The target is a putative AsnC-family transcriptional regulator from Thermogladius.

Target sequence: MEQNSNSDDKRLIASLIQNTRANISAISKKTGLSPTSIRNRLKRLIDKDMLQFKPLFSARMLGSEAALLRIKGGKREAVMRVLTMCNRVLGVMLVNDNEILAMVYGRDKREIASLVSFVKYIGENVDEVEIHYGRLPSDFMIPLKNDAPNCHTYMNDVNVNSFCGNCLPSLRRNRA

Starting binder sequence: NMVVNIFDPDGKTKKEAIKFLEELIEEYKDDEVLKSLYEALKLALRVTKESPTDDPGPSVVMQFN

Structure prediction before any mutation:
């Protein structure tokens, strides 16, 4: 008859919501849960994607230039994997089992063009990349991905230094 | 979805935000359970330090799904 308590999870979540630092000792005092129990419960919630930690930036800070990319051909699995992890990609989907649709952003069209070049490099024999430029609202909030691989890791597999200088996501404009 | 601030740069200078983030990062260094928080804090710090502006950088949030 082990207590397997959703009520303990609810108390833990309530303690975190009060905008306290995720300090285990403070949470233990507020909830009555042991530090070990708290860590196990947090691990479970994180492993199940029920709880995530991420930084948020406005498009004013990261760039409001945007584009919808339609990508045909090439190594679609590799492109999907990279775009899913990339902090300059707001969303990606496989369309009709043969095209990739990705919403991307940057500070200017040069950064978007660099991302397109990166896609072509990763995809190798990409037949076509259609680009439909747009703009994000300046107060649009962009989450940076905690578990995205360091672009340095991808750059060791792929030599595209001009795109990935400060690409987590690159917040500085490349200057002409 | 509910979003709660773990670190809020509002009202902080860039230098204050950097110092606060560095303290938080040290607290979670090598934490196997809260590794994703540690990585989020490190990303926020890097972006804030490398920014050419005086902007104190991003918030770091906890999101419930």
């Amino acid at each position: 008859m082990e207590q397997n308590s959703n009520s303990d999870d609810k108390r833990l979540i309530a303690s975190l919501i009060q905008n306290t630092r995720a300090n285990i000792s403070a949470i233990s005092k507020k909830t009555g849960l042991s530090p070990t129990s708290i860590r196990n419960r947090l691990k479970r919630l994180i492993d199940k994607d029920m709880l995530q930690f991420k930084p948020l930036f406005s498009a004013r800070m990261l760039g409001s230039e945007a584009a919808l990319l339609r990508i045909k051909g090439g190594k679609r699995e590799a492109v999907m994997r990279v775009l899913t992890m990339c902090n300059r990609v707001l969303g990606v989907m496989l369309v009709n089992d043969n095209e990739i649709l990705a919403m991307v952003y940057g500070r200017d069209k040069r950064e978007i063009a660099s991302l397109v070049s990166f896609v072509k490099y990763i995809g190798e024999n990409v037949d076509e990349v259609e680009i439909h430029y747009g703009r994000l609202p300046s107060d649009f909030m962009i989450p940076l991905k905690n578990d995205a691989p360091n672009c340095h890791t991808y750059m060791n597999d792929v030599n595209v230094n001009s795109f990935c200088g400060n690409c987590l996501p690159s917040l500085r404009r490349n200057r002409a | 979805n509910m979003v709660v601030n773990i670190f809020d740069p509002d009202g902080k200078t860039k230098k204050e935000a950097i110092k606060f983030l560095e303290e938080l990062i040290e607290e979670y260094k090598d934490d196997e359970v809260l590794k994703s928080l540690y990585e989020a804090l490190k990303l926020a710090l890097r972006v804030t330090k490398e920014s050419p502006t005086d902007d104190p950088g991003p918030s770091v949030v906890m999101q419930f799904n």

Nothing here is measured; every structure and every effect on binding is a prediction.

## Step 1: V3R

The takeaway for V3R is that predicted binding improves. Val3, in the binder's first strand, has no steady contact with the target, whereas arginine reaches the target's Leu56, probably using the hydrocarbon part of its long side chain. Other contacts shift too: the binder's Asn65 gains a hydrogen bond to the target's Gln52, while its Gln63 loses one to the target's Lys54. The edit is kept.

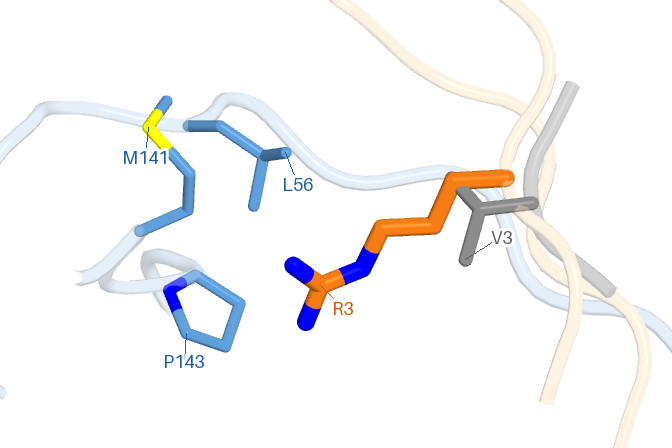
V3R is shown near the target's Leu56, Met141 and Pro143, with the old side chain gray, the new one orange and target residues blue. In every panel, a dashed line is a polar contact in that particular model; only those that persist from model to model count as bonds in the text.

## Step 2: V47Q and D55G

Binding-wise, the V47Q, D55G variant is predicted to be severely impaired, with no reliable bound structure. Val47, in the binder's second helix, rests against the target's Phe57 and Leu171, a nonpolar patch that may suit glutamine poorly. The binder's Asp55 only grazes the target's Met61, but glycine could loosen its loop. Either edit may be responsible, and neither stays.

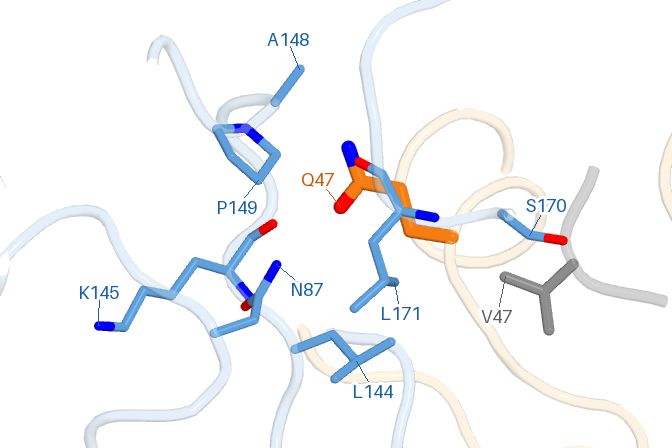
V47Q is overlaid on the earlier pose, near the target's Leu144, Ser170 and Leu171.

## Step 3: S59K

The S59K variant has predicted binding on par with the best design so far. Position 59, in the binder's second strand, keeps its backbone hydrogen bond to the target's Leu56, and lysine adds contact with the target's Met141. The extra contact brings no clear benefit, so the edit is set aside.

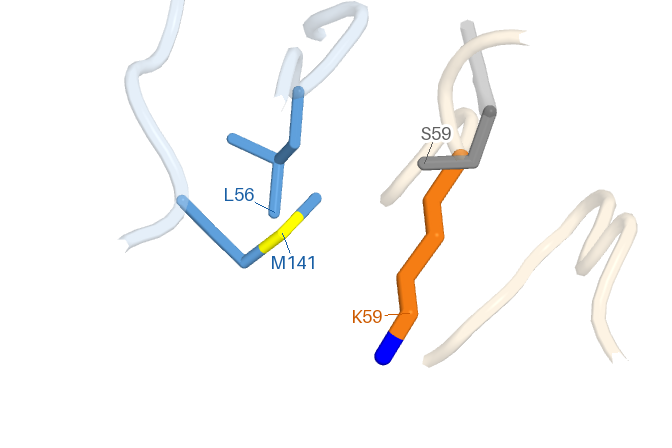
S59K is shown with the target's Leu56 and Met141.

## Step 4: L37Q, A40L and K42F

Here is what L37Q, A40L and K42F do to this binder: they sharply lower predicted affinity, leaving its placement uncertain. All lie in the second helix, where Leu37 meets the target's Phe53, Ala40 meets the target's Lys54, and Lys42 has no steady partner. Lost hydrophobic packing at 37 or crowding at 40 could explain the result. All three are dropped.

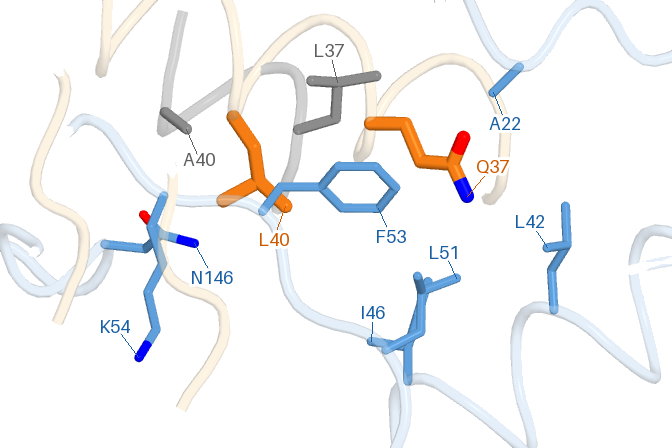
A40L and L37Q are overlaid on the earlier pose, near the target's Ile46, Phe53 and Lys54.

## Step 5: I6V and S59K

The binder is altered by I6V and S59K, and its predicted grip stays about as it was. Shortening Ile6 in the first strand gives up the target's Thr20 but preserves contact with its Phe53. The binder's Lys59 again reaches the target's Met141. Since S59K alone changes little, the smaller valine seems tolerated. The pair is not adopted.

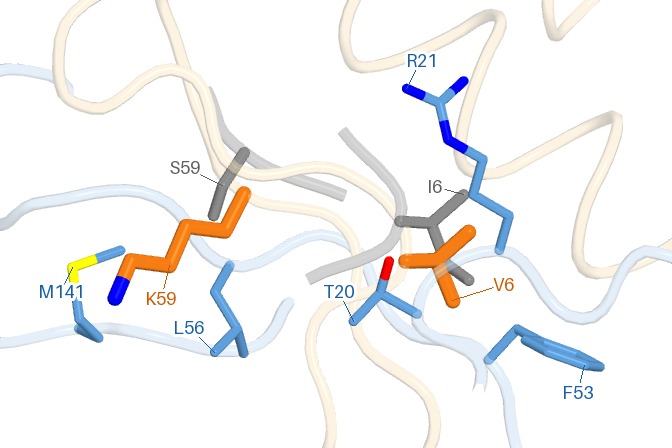
S59K and I6V are shown with the target's Thr20, Phe53, Leu56 and Met141.

## Step 6: I6V and P58V

For I6V with P58V, the takeaway is better predicted binding. The binder's Val6 behaves as before, and its Val58 touches the target's Phe57 just as proline did. Next door, however, the binder's Gly57 gains a backbone hydrogen bond to the target's Ser58. Valine favors strands and may let the pairing between the chains extend, although P58V is not tested alone. Both edits carry forward.

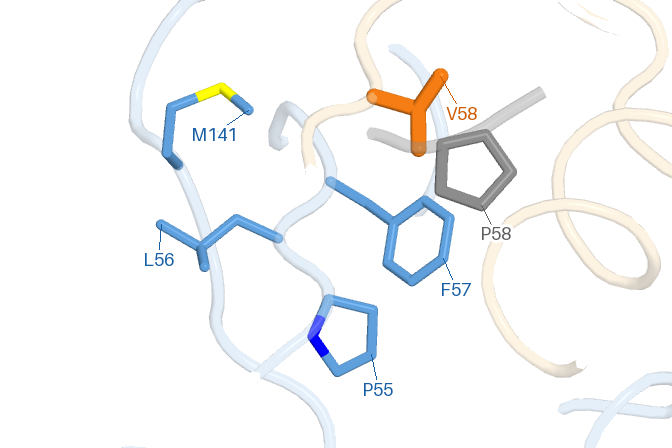
P58V is shown beside the target's Pro55, Leu56 and Phe57.

## Step 7: L24K and S59K

In binding terms, the L24K, S59K variant is predicted to be far worse, and the complex is no longer confidently modelled. Leu24, in the binder's first helix, has no steady target contact in the best design so far, so lost contacts offer no explanation. Because S59K was harmless earlier, suspicion falls on L24K, which may put a charge where the binder's fold needs a hydrophobic residue. Neither is kept.

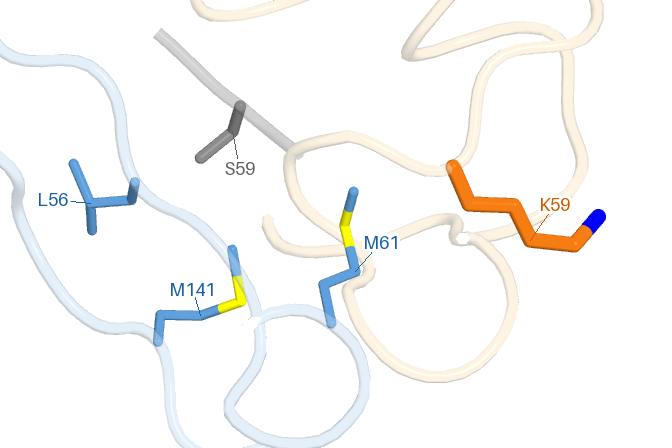
S59K is overlaid on the earlier pose, near the target's Leu56, Met61 and Met141.

## Step 8: A40V and M62R

The variant assessed next carries A40V and M62R, and its predicted binding is much weaker, with no dependable docking position. The binder's Ala40 lies against the target's Phe53 and Lys54, while Met62, in its second strand, contacts the target's Leu16, Leu51 and Phe53. Valine adds bulk at the first site, and arginine brings charge to the hydrophobic second. This step cannot separate the two, and both are discarded.

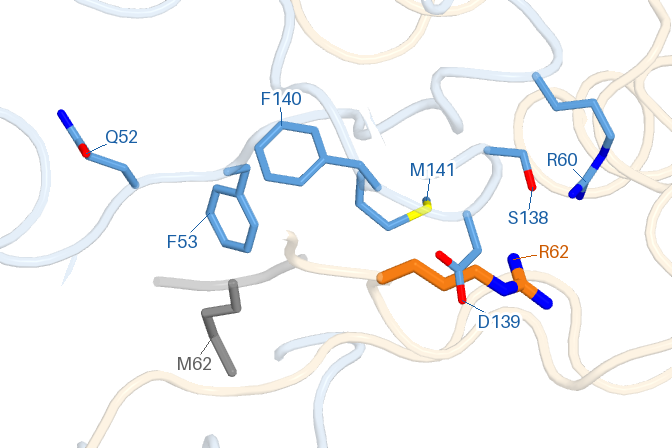
M62R is overlaid on the earlier pose, near the target's Gln52, Phe53 and Arg60.

## Step 9: M62W

What M62W does to this binder is lower its predicted affinity. Tryptophan retains methionine's contacts with the target's Leu16, Leu51 and Phe53 and adds Thr20. Touching more does not guarantee fitting better: this patch may prefer a flexible, nonpolar chain to a large, rigid ring. Met62 stays.

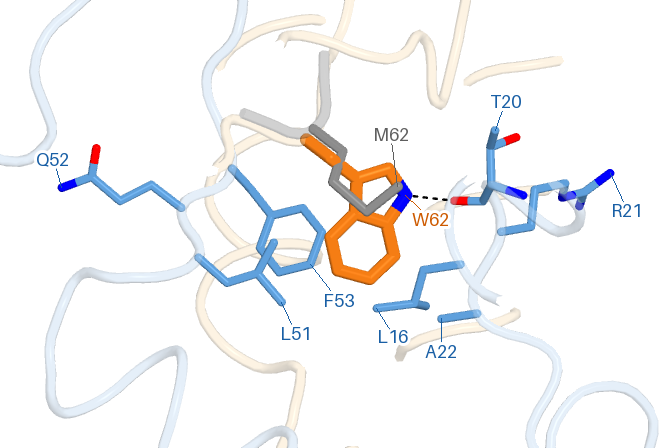
M62W is shown among the target's Leu16, Thr20, Leu51 and Phe53.

## Step 10: A40V

The binder is altered by A40V alone. Its predicted grip is greatly loosened, and no trustworthy bound arrangement emerges. Alanine's methyl group apparently fills the available space against the target's Phe53 and Lys54, which would also fit the result with leucine. A40V is rejected, and since it could account for step 8 by itself, the effect of M62R remains unknown.

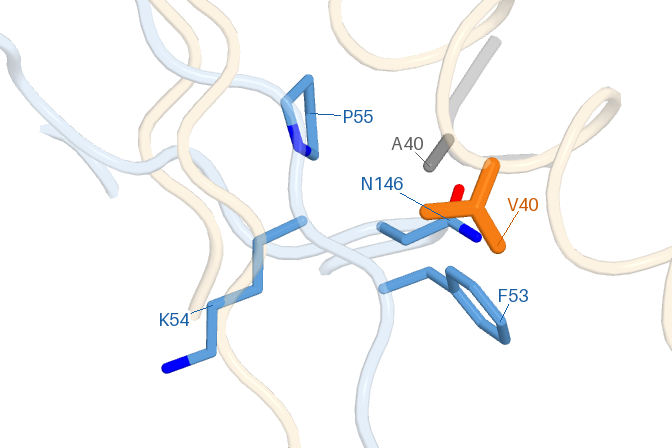
A40V is overlaid on the earlier pose, near the target's Phe53, Lys54 and Pro55.

## Step 11: E50P

The takeaway for E50P is that predicted binding deteriorates badly, leaving the binding mode unresolved. Glu50, at the end of the binder's second helix, only brushes the target's Pro169 and Ser170, which hardly explains such a loss. Glutamate may help maintain the local structure, which proline, lacking a backbone NH, could disturb. The edit is dropped.

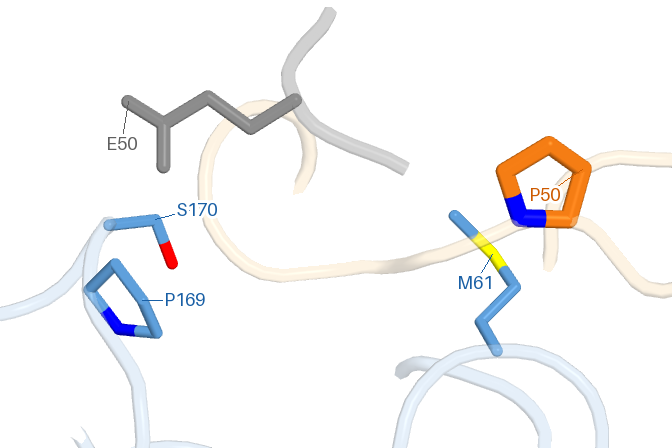
E50P is overlaid on the earlier pose, near the target's Met61, Pro169 and Ser170.

## Step 12: V4L, N5S and E50L

Binding-wise, the V4L, N5S, E50L variant is predicted to be heavily impaired and cannot be placed with confidence. In the binder's first strand, Val4 sits against the target's Ile17, and Asn5 makes slight contact with its Thr20. Leucine might fit poorly at 4, or losing the binder's Glu50 may matter again. No single cause can be assigned, and none of the edits stays.

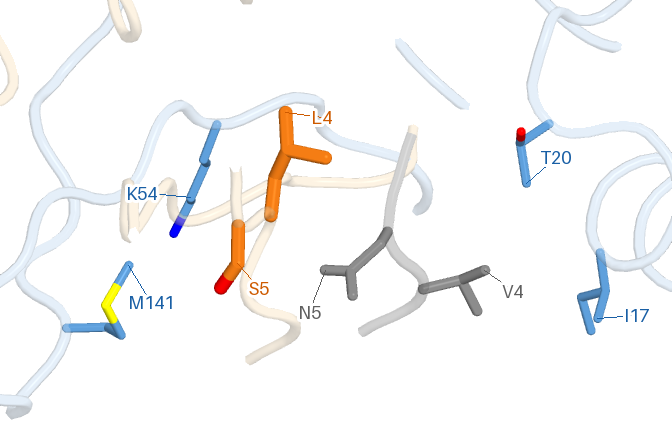
V4L and N5S are overlaid on the earlier pose, near the target's Ile17 and Thr20.

## Step 13: A40E and G57L

With A40E and G57L, predicted binding is far weaker than that of the best design so far, and no convincing complex forms. Glutamate again enlarges the binder's position 40, and the target's nearby Lys54 evidently offers no rescue. The binder's Gly57, bonded to the backbone of the target's Ser58, may also need a loop conformation that leucine resists. Both edits are discarded.

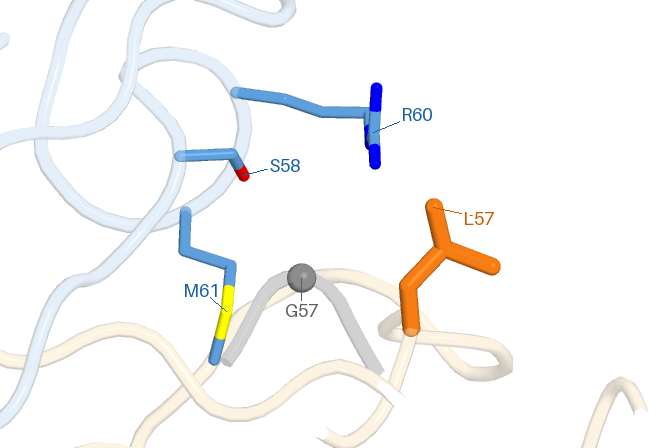
G57L is overlaid on the earlier pose, near the target's Ser58, Arg60 and Met61.

## Step 14: K15E, S36P and S59K

Together, K15E, S36P and S59K raise this binder's predicted affinity. Position 15, in the first helix, has no steady target contact before or after. Pro36, like serine, only skims the target's Ile46 and Phe53, and Lys59 again meets the target's Met141. Elsewhere, the binder's Thr48 gains contact with the target's Met61, and its Phe64 with the target's Leu16. Proline may stabilize the start of the second helix, and glutamate may improve charge balance, but no edit can take sole credit. All three are kept.

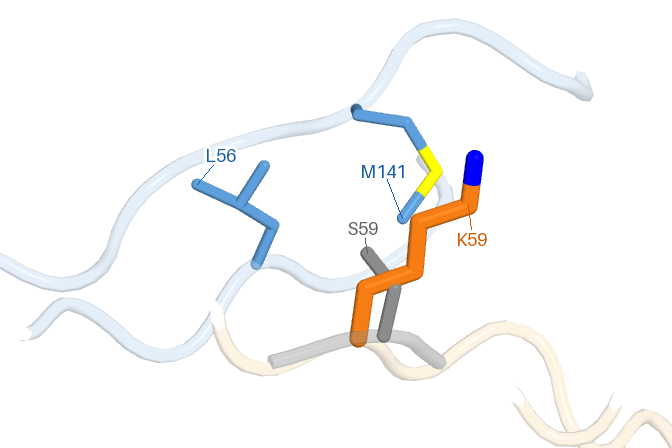
S59K is shown beside the target's Leu56 and Met141.

## Step 15: V6N, L34S and S51T

The binder is altered by V6N, L34S and S51T, and its predicted grip is loosened greatly. Asn6 settles against the target's Thr20 but gives up valine's light contact with Phe53. In the binder's loops, Ser34 loses leucine's packing on the target's Phe53, while Thr51 presses closer to the target's Met61. Withdrawing nonpolar cover from Phe53 is a plausible cause, though unproven. None is kept.

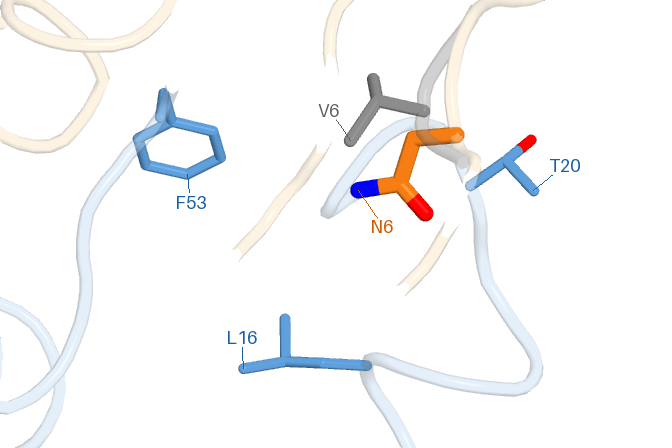
V6N is shown near the target's Leu16, Thr20 and Phe53.

## What this target wants from a binder

The best design overall comes from step 14 and carries V3R, I6V, K15E, S36P, P58V and S59K. It is predicted to bind far better than the starting design, with a confidently modelled interface.

Final binder sequence: NMRVNVFDPDGKTKEEAIKFLEELIEEYKDDEVLKPLYEALKLALRVTKESPTDDPGVKVVMQFN

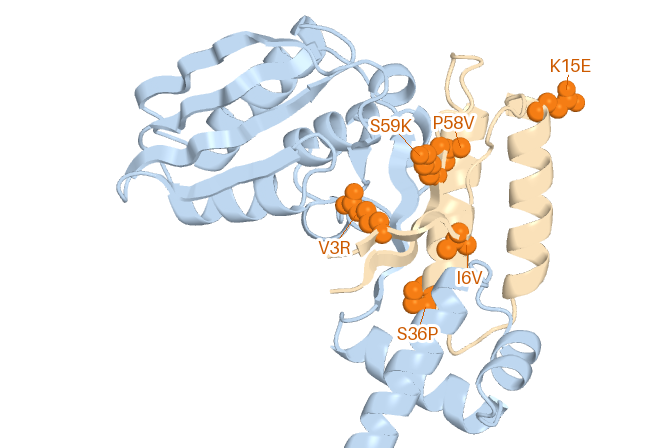
The final complex shows the target in pale blue and the binder in pale orange, with side chains that differ from the start as orange spheres.

The predictions favor backbone pairing along the target's strand, with the binder's Gly57, Lys59, Val61, Gln63 and Asn65 bonded to the target's Ser58, Leu56, Lys54, Gln52 and Met50, respectively. They also favor nonpolar cover for the target's Phe53, supplied by the binder's Leu34, Leu37, Ala40 and Met62. The binder's Val47 and Val58 cover the target's Phe57, while its Met2, Val4 and Phe64 meet the target's Ile17. At the edge, the binder's Asp55 forms a salt bridge with the target's Arg60. Arginine is favored over valine at binder position 3, although it ends up near the like charge of the target's Lys54.

The clearest things to avoid in the binder, by these predictions, are anything larger than alanine at 40, tryptophan at 62 and proline at 50. Polar replacements at 6, 24, 34, 37 and 47 also look risky, though that evidence comes only from combined edits.